# Designing a minibinder against a ChsH2 OB-fold domain

The target is a bacterial ChsH2 C-terminal OB-fold domain-containing protein.

Target sequence: MSAEFVSDLPSEVAPETSCPPIRSGIFTHSVSGENDEPSLLGGYCCACDSYHFPRSRYCRRCLGAVEEARIGGSGRIYSFTAVRTKPPFGLPQPYGVGFVDLTHSGLRVLGLIDPGSIDDCVIGDPVVLAVKPLGHDGTGQACLRPYFTLMKNDTKPAGSRA

Starting binder: GLRRLAEFLESATPKTPEQANRFLKRFVEEFDEEMKDDSEEDFQRFQKKLKRLLKDFKGDGTDYFAGFFDLFFPQ

Folding the sequences together gives this model.
């Protein structure tokens, strides 16, 4: 039995667990290595049965209390664009920005789109939130940022290029 | 600049992907104009402008700015 060649799961992904989030309380991130599905955190008003992002203390419609709630991390691209100019905070060039319709809450949110797949995006494509190191904060420290990734489909007919 | 974009968003929520795409392009253009040097000074100026605009505009469209601001910019 030899342990020094045993490479179980990729320990190289540990950077996510060592980075602080860019901002707490607006998305879920791993604590002590839990593997929950990532979600944005917003508000829910019980009286209006409605979700909100970002969360406010009081519902805009009824002024009732708003509870913190998971608003989802899965959805579909509603619209998007690539940003090709120099990004701040060490973000990749280019990076994506887009509207995503979240399935769970029904909310439309403006967020970052995975820079590695921005050229493959199509309106209506399914996406899922990832929370990983991306860029840095205002002090230059690496941080976790949420961004939407394509749910990849490798089947691509040759005619789709025309 | 950003004031025109905020006024647009307050008065209407994009109702088609084409309207949403025009909003995105205008947002990107304003952001690029404000962040020419990627300097801390440019960032602080952009933050201050955006914060003032969000205080003046309250509507469903401006929530997109606020939500994105929280995800993109440091506290």
């Amino acid at each position: 039995m030899s342990a020094e060649f045993v490479s179980d799961l990729p320990s190289e992904v540990a950077p996510e667990t060592s980075c602080p989030p860019i901002r707490s309380g607006i998305f879920t991130h791993s604590v002590s290595g839990e593997n929950d599905e990532p979600s944005l955190l917003g508000g829910y008003c019980c009286a209006c049965d409605s979700y909100h992002f970002p969360r406010s203390r009081y519902c805009r419609r009824c002024l009732g209390a708003v509870e913190e709630a998971r608003i989802g991390g899965s959805g579909r691209i509603y619209s998007f664009t690539a940003v090709r100019t120099k990004p701040p905070f060490g973000l990749p060039q280019p990076y994506g920005v887009g509207f995503v319709d979240l399935t769970h809450s029904g909310l439309r949110v403006l967020g970052l789109i995975d820079p590695g797949s921005i050229d493959d995006c199509v309106i209506g494509d399914p996406v899922v939130l990832a929370v990983k190191p991306l860029g840095h904060d205002g002090t230059g420290q690496a941080c976790l940022r949420p961004y939407f990734t394509l749910m990849k489909n490798d089947t691509k007919p040759a005619g789709s290029r025309a | 600049g950003l004031r025109r974009l905020a006024e647009f968003l307050e008065s209407a929520t994009p109702k088609t992907p084409e309207q949403a795409n025009r909003f995105l392009k205008r947002f990107v253009e304003e952001f690029d104009e404000e962040m020419k040097d990627d300097s801390e000074e440019d960032f602080q100026r952009f933050q201050k402008k955006l914060k003032r605009l969000l205080k003046d505009f309250k509507g469903d469209g401006t929530d997109y700015f606020a939500g994105f601001f929280d995800l993109f910019f440091p506290q």

Every structure and effect on binding here is a model's prediction, untested by experiment.

## The binder's tail and the target's Tyr78 strand

Trial 1 makes D60E, F72H and F73I. Binder Asp60 has no steady contact, Phe72 nestles among target Pro88, Phe89, Leu91, Tyr95 and Leu112, and Phe73 touches target Phe89. The predicted effect is negative, so the starting design remains the parent sequence, the best so far. Glu60 forms a salt bridge with target Arg60, but the pose shifts, His72 only hydrogen-bonds to target Arg23, and Ile73 disengages. Lost hydrophobic contact probably outweighs the new polar bonds.

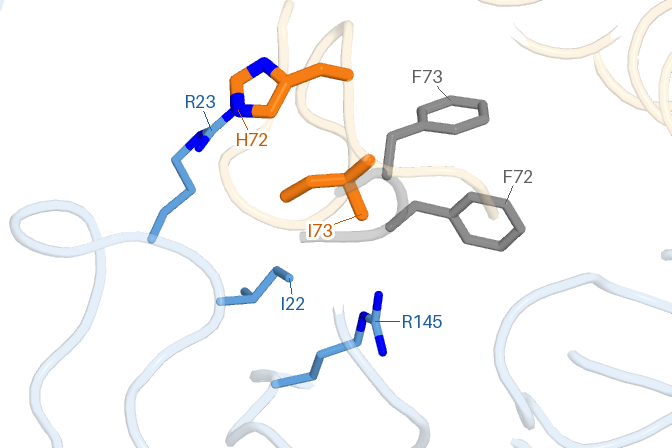
F72H and F73I near target Ile22, Arg23 and Arg145, with old side chains gray (overlaid on the new pose), new ones orange and target residues blue. The close-ups each come from a single predicted structure, whose polar contacts are dashed; the discussion ignores those that don't recur across predictions.

Trial 2 tries A20V, F72Y and P74W. Binder Ala20 rests on target Tyr78 and Phe99, Phe72 occupies its hydrophobic site, and Pro74 meets target Ile22, Phe89 and Asp137. These mutations are expected to hurt and are discarded. Val20 adds target Ser79, but Tyr72 turns to bond with the backbone of target Leu112 and Pro146, and Trp74 only grazes the surface. Both changes vacate target Phe89, a possible cost.

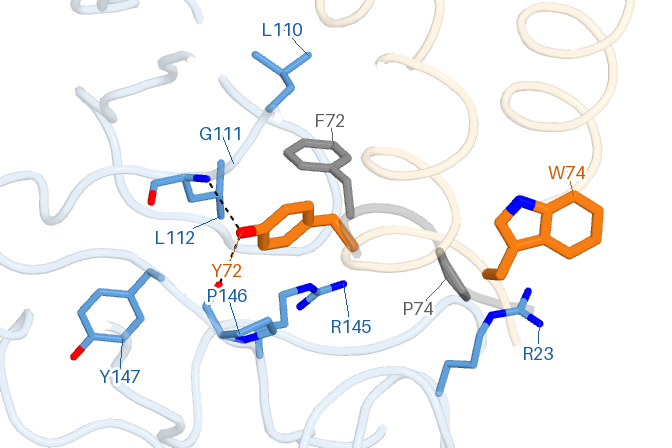
F72Y and P74W near target Arg23, Leu112, Arg145 and Pro146.

Trial 3 combines K15E, A20Q and N21S. Binder Lys15 and Asn21 make backbone hydrogen bonds to target Tyr78 and Ser79, respectively, while Ala20 touches target Tyr78 and Phe99. The modelled interaction gets stronger, and all three enter the parent sequence. Glu15 loses its contact, but Gln20 keeps alanine's partners and hydrogen-bonds to target Ser79, while Ser21 bonds to the backbone of target Phe80. Polar side chains plausibly suit this strand's available bonding groups.

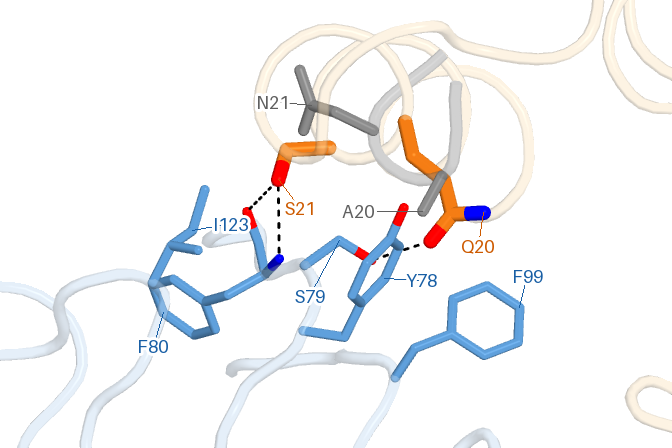
A20Q and N21S beside target Tyr78, Ser79, Phe80 and Phe99.

## Helix 4 and the loop before helix 3

Trial 4 makes A66L alone, where the binder's alanine touches target Pro54. The predicted effect is negative, and alanine stays. Leucine touches the same proline, so the contacts do not explain the decline.

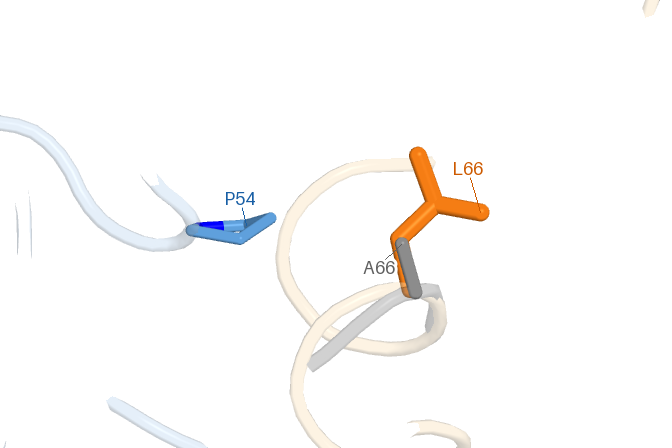
A66L beside target Pro54.

Trial 5 tests F68L, replacing a binder ring that lies on target Val97 and Leu110. The modelled interaction weakens, so phenylalanine remains. Leu68 reaches only target Leu110, suggesting that this patch needs a broader hydrophobic side chain.

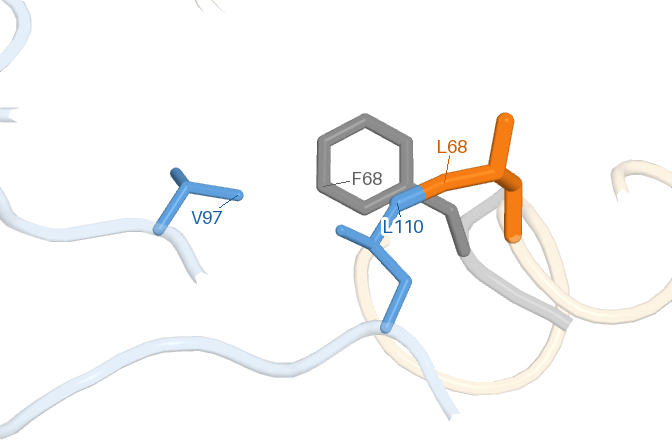
F68L near target Val97 and Leu110.

Trial 6 pairs D70F with F72Y. Binder Asp70 forms a salt bridge with target Arg23 and touches Ile26, while Phe72 contacts target Pro88, Phe89 and Leu91. The pair is expected to hurt and is dropped. Phe70 lies against target Arg23 and Pro54 but cannot pair charges, and Tyr72 again turns toward the target's backbone. Either change could be responsible.

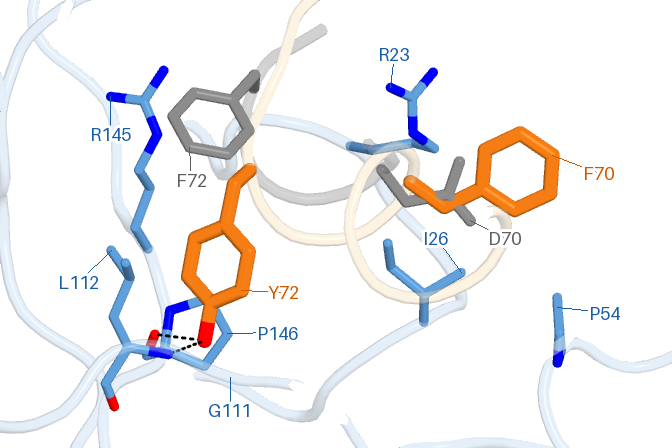
D70F and F72Y among target Arg23, Pro54, Leu112 and Pro146.

Trial 7 introduces E29D, D38M and Q47R. Binder Glu29 touches target Thr85, Asp38 contacts target Pro88 and bonds to the Phe89 backbone, and Gln47 has no steady partner. The predicted effect is negative, leaving the parent sequence unchanged. Asp29 and Met38 lose contact, and Arg47 approaches the similarly charged target Arg23. Their separate contributions cannot be distinguished here.

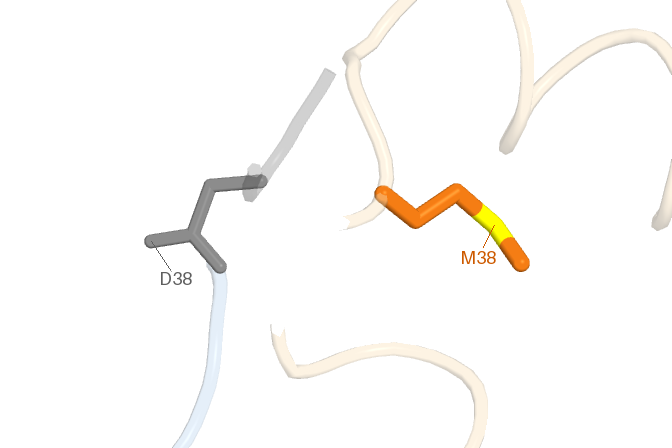
D38M, with the old binder overlaid on the new pose and no target residue close enough to draw.

Trial 8 makes Q20D, L71I and F73Y. Binder Gln20 spans target Tyr78, Ser79 and Phe99, Leu71 touches target Leu112 and Pro146 and bonds to Arg145 through its backbone, and Phe73 meets target Phe89. The modelled interaction gets much weaker, and none is kept. Tyr73 preserves its contacts, but Asp20 reaches only target Tyr78 and Ile71 only target Pro146. Shortening one side chain and moving the other's branch probably spoils the fit.

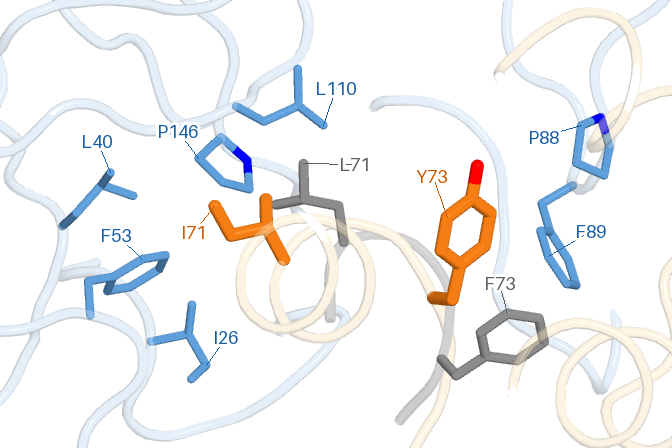
L71I and F73Y near target Phe53, Phe89 and Pro146.

Trial 9 brings together F8I, A66L and F72L. Binder Phe8 has no steady target contact, Ala66 touches target Pro54, and Phe72 lies against target Pro88, Phe89 and Leu91. The combination is expected to help and becomes the parent sequence. Ile8 stays off the interface, Leu66 keeps its partner, and Leu72 contacts target Leu112 with a backbone bond to target Arg145. Since A66L alone was unfavorable, the gain may come from a snugger leucine at 72 or from Ile8's effect within the binder.

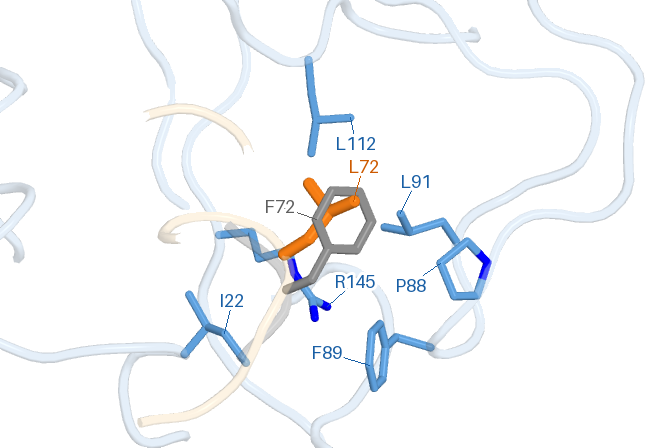
F72L among target Phe89, Leu91, Leu112 and Arg145.

Trial 10 tests K51R and F65Y. Binder Lys51 sits near the positive target Arg23, and Phe65 touches target Leu110. Predicted binding is essentially unchanged, and the parent sequence stands. Arg51 has no steady contact and Tyr65 keeps the same partner, so the added hydroxyl seems to offer little.

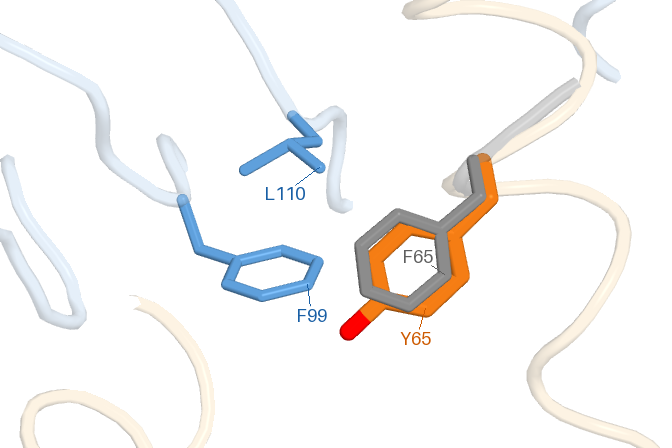
F65Y near target Phe99 and Leu110.

## Helix 2 and the target's Thr85 loop

Trial 11 pairs E29D with E40K. Binder Glu29 touches target Thr85, while Glu40 brushes target Gly138 and Thr139. The predicted effect is negative, and both are discarded. Asp29 scarcely reaches the threonine, Lys40 disengages, and binder Phe31 and Asp32 lose contacts with the same target loop. Aspartate may be too short here, as trial 7 also suggests.

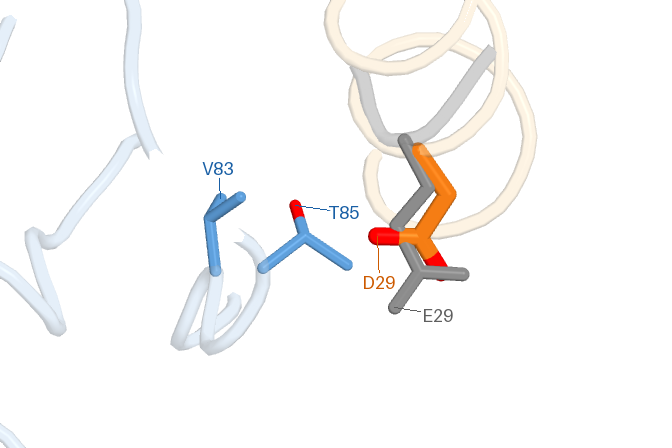
E29D near target Val83 and Thr85.

Trial 12 makes P17V, D32L and L72Y. Binder Pro17 touches target Tyr78 and Ile123, Asp32 hydrogen-bonds to target Thr85 and Tyr95, and Leu72 meets target Leu112. The set is expected to hurt badly and is rejected. Val17 loses target Ile123, Leu32 touches target Val83 and Tyr95 without hydrogen bonds, and Tyr72 again bonds to the target's backbone. The missing polar anchor at 32 is one plausible cause.

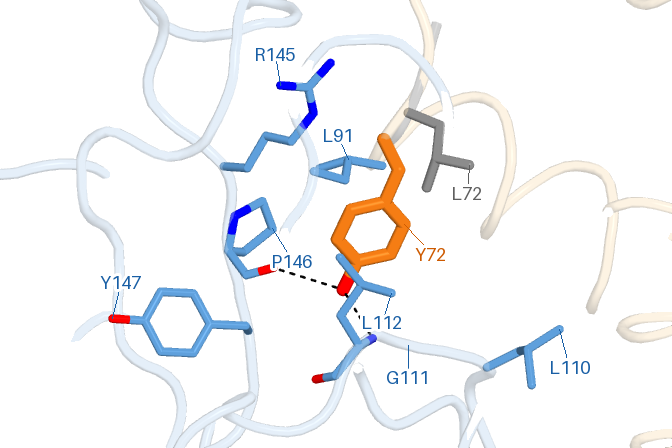
L72Y beside target Gly111, Leu112, Arg145 and Pro146.

Trial 13 tries L24Q and Q75G. Binder Leu24 covers target Thr81, Val97, Gly98, Phe99 and Leu110, and Gln75 touches target Arg23. The modelled interaction weakens sharply, so neither is retained. Gly75 gains a backbone bond with target Ile22, but Gln24 keeps only target Thr81. A polar amide probably fits poorly on this largely hydrophobic patch.

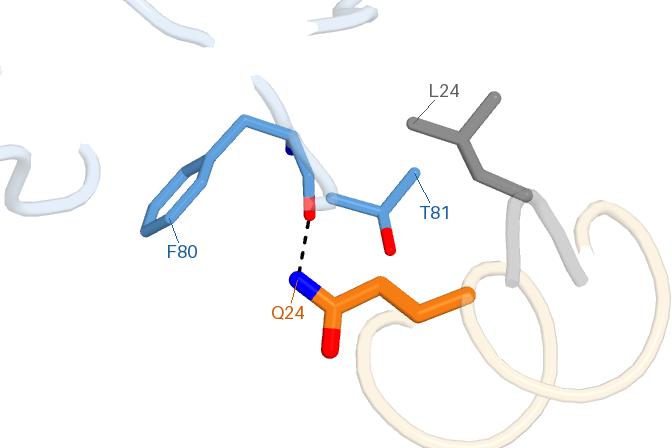
L24Q near target Phe80 and Thr81, with the old binder overlaid on the new pose.

Trial 14 combines T13I and D32H. Binder Thr13 has no steady contact, while Asp32 bonds to target Thr85 and Tyr95 and touches Lys86. The predicted effect is positive, and both join the parent sequence. Ile13 reaches target Phe99. His32 keeps aspartate's bonds, adds others to the backbone of target Thr85 and Lys86, and touches target Val83, Pro87 and Pro88. Histidine offers both a flat ring and polar atoms, which may suit this loop, though Ile13 could share the credit.

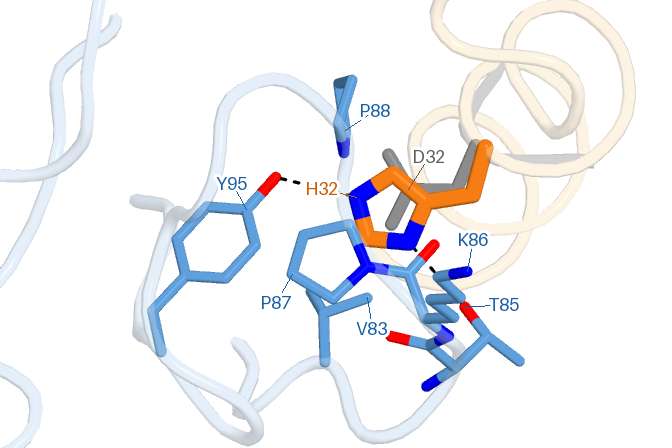
D32H among target Val83, Thr85, Lys86, Pro87, Pro88 and Tyr95.

Trial 15 tests D38M alone. The binder's aspartate touches target Pro88 and bonds to the backbone of target Phe89. The modelled interaction gets stronger, and the mutation is carried forward. Met38 makes no steady contact, while binder Leu71 and Pro74 gain some and other residues lose some. The contacts give no clear explanation.

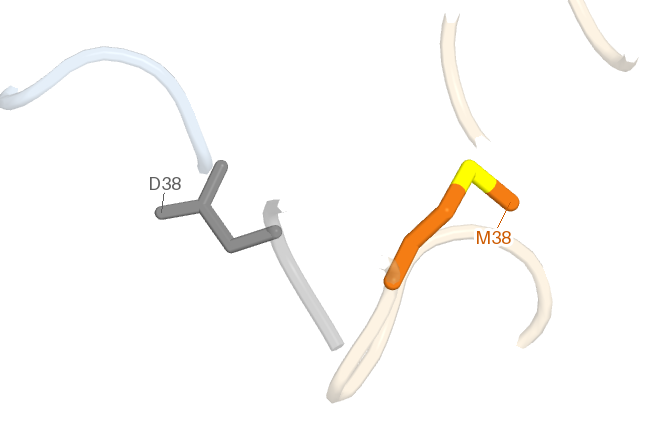
D38M overlaid on the new pose, with no target residue near enough to show.

## Around the target's Phe99, Leu110 and Arg23

Trial 16 makes L24F and L72N. Binder Leu24 spans target Ser79 to Thr81, Gly98, Phe99 and Leu110, while Leu72 now touches target Phe89 and Leu91. The predicted effect is strongly negative, and both leucines stay. Phe24 retains only target Phe99 and Leu110, and Asn72 lies against target Leu112. The ring may be too bulky for its site, and the amide too polar for its own.

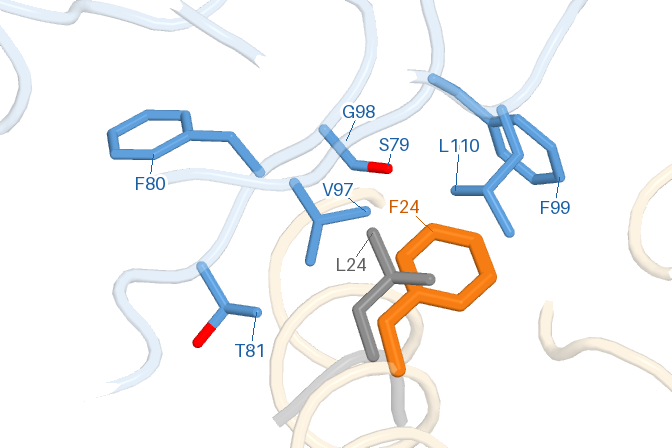
L24F near target Ser79, Thr81, Phe99 and Leu110.

Trial 17 introduces Q47R, F57M and T62G at binder positions without steady target contacts. Together they are expected to help, and the parent sequence takes all three. Met57 and Gly62 stay off the interface, and Arg47 nears the positive target Arg23, normally an unfavorable arrangement. Binder Phe31 and His32 regain contacts with the target's Thr85 loop, so the benefit may be indirect.

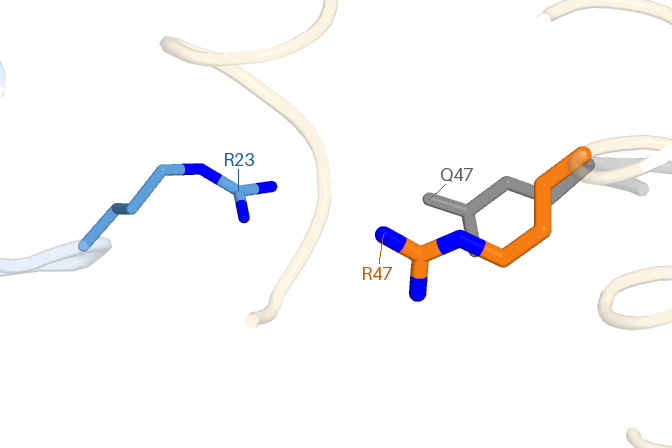
Q47R near target Arg23.

Trial 18 pairs Q20L with F68Q. Binder Gln20 touches target Tyr78 and Phe99 and bonds to Ser79, while Phe68 covers target Val97, Leu110, Gly111 and Leu112. The modelled interaction becomes far weaker, and both are dropped. Leu20 keeps its neighbors but loses the hydrogen bond. Gln68 bonds to the backbone of target Arg108 and Leu110 but leaves Val97, Gly111 and Leu112. As in trial 5, losing the ring is probably costly.

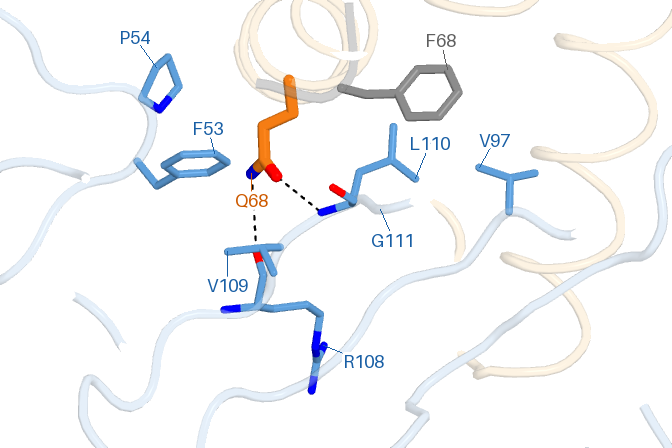
F68Q near target Phe53, Val97, Arg108 and Leu110.

## What the target wants from a binder

The best design comes from trial 17, with a confidently modelled interface and predicted binding far better than the start's.

Final binder: GLRRLAEILESAIPETPEQQSRFLKRFVEEFHEEMKDMSEEDFQRFRKKLKRLLKDMKGDGGDYFLGFFDLLFPQ

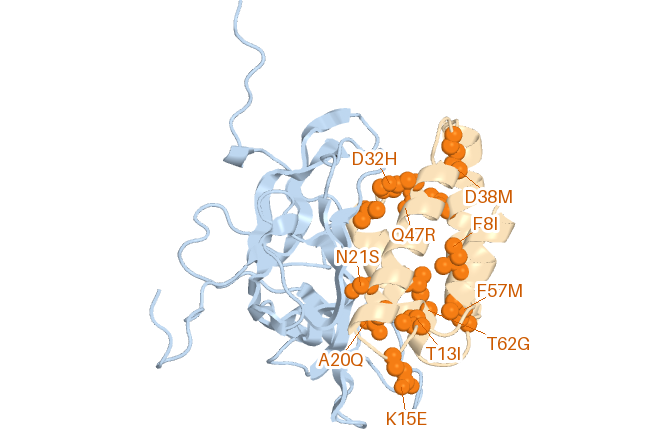
The final complex, with the target pale blue, the binder pale orange and side chains that differ from the start as orange spheres.

The predictions favor a hydrophobic center, with binder Leu24 and Phe68 covering the target's Val97, Phe99 and Leu110 surface. Nearby, they favor binder Leu71 at target Pro146 and Leu72 at target Leu112. Around this center, they favor polar side chains with enough reach: binder Gln20 and Ser21 at the target's Ser79 and Phe80, His32 at its Thr85 loop, and Asp70 opposite its Arg23.

The predictions argue against polar replacements at binder positions 24, 68 and 72, a ring at 24, leucine at 68, tyrosine at 72, and aspartate at 20 or 29. Most of these preferences come from combined mutations and remain tentative. Above all, avoid trading a well-fitted hydrophobic contact for extra hydrogen bonds, an exchange that repeatedly accompanies weaker predicted binding.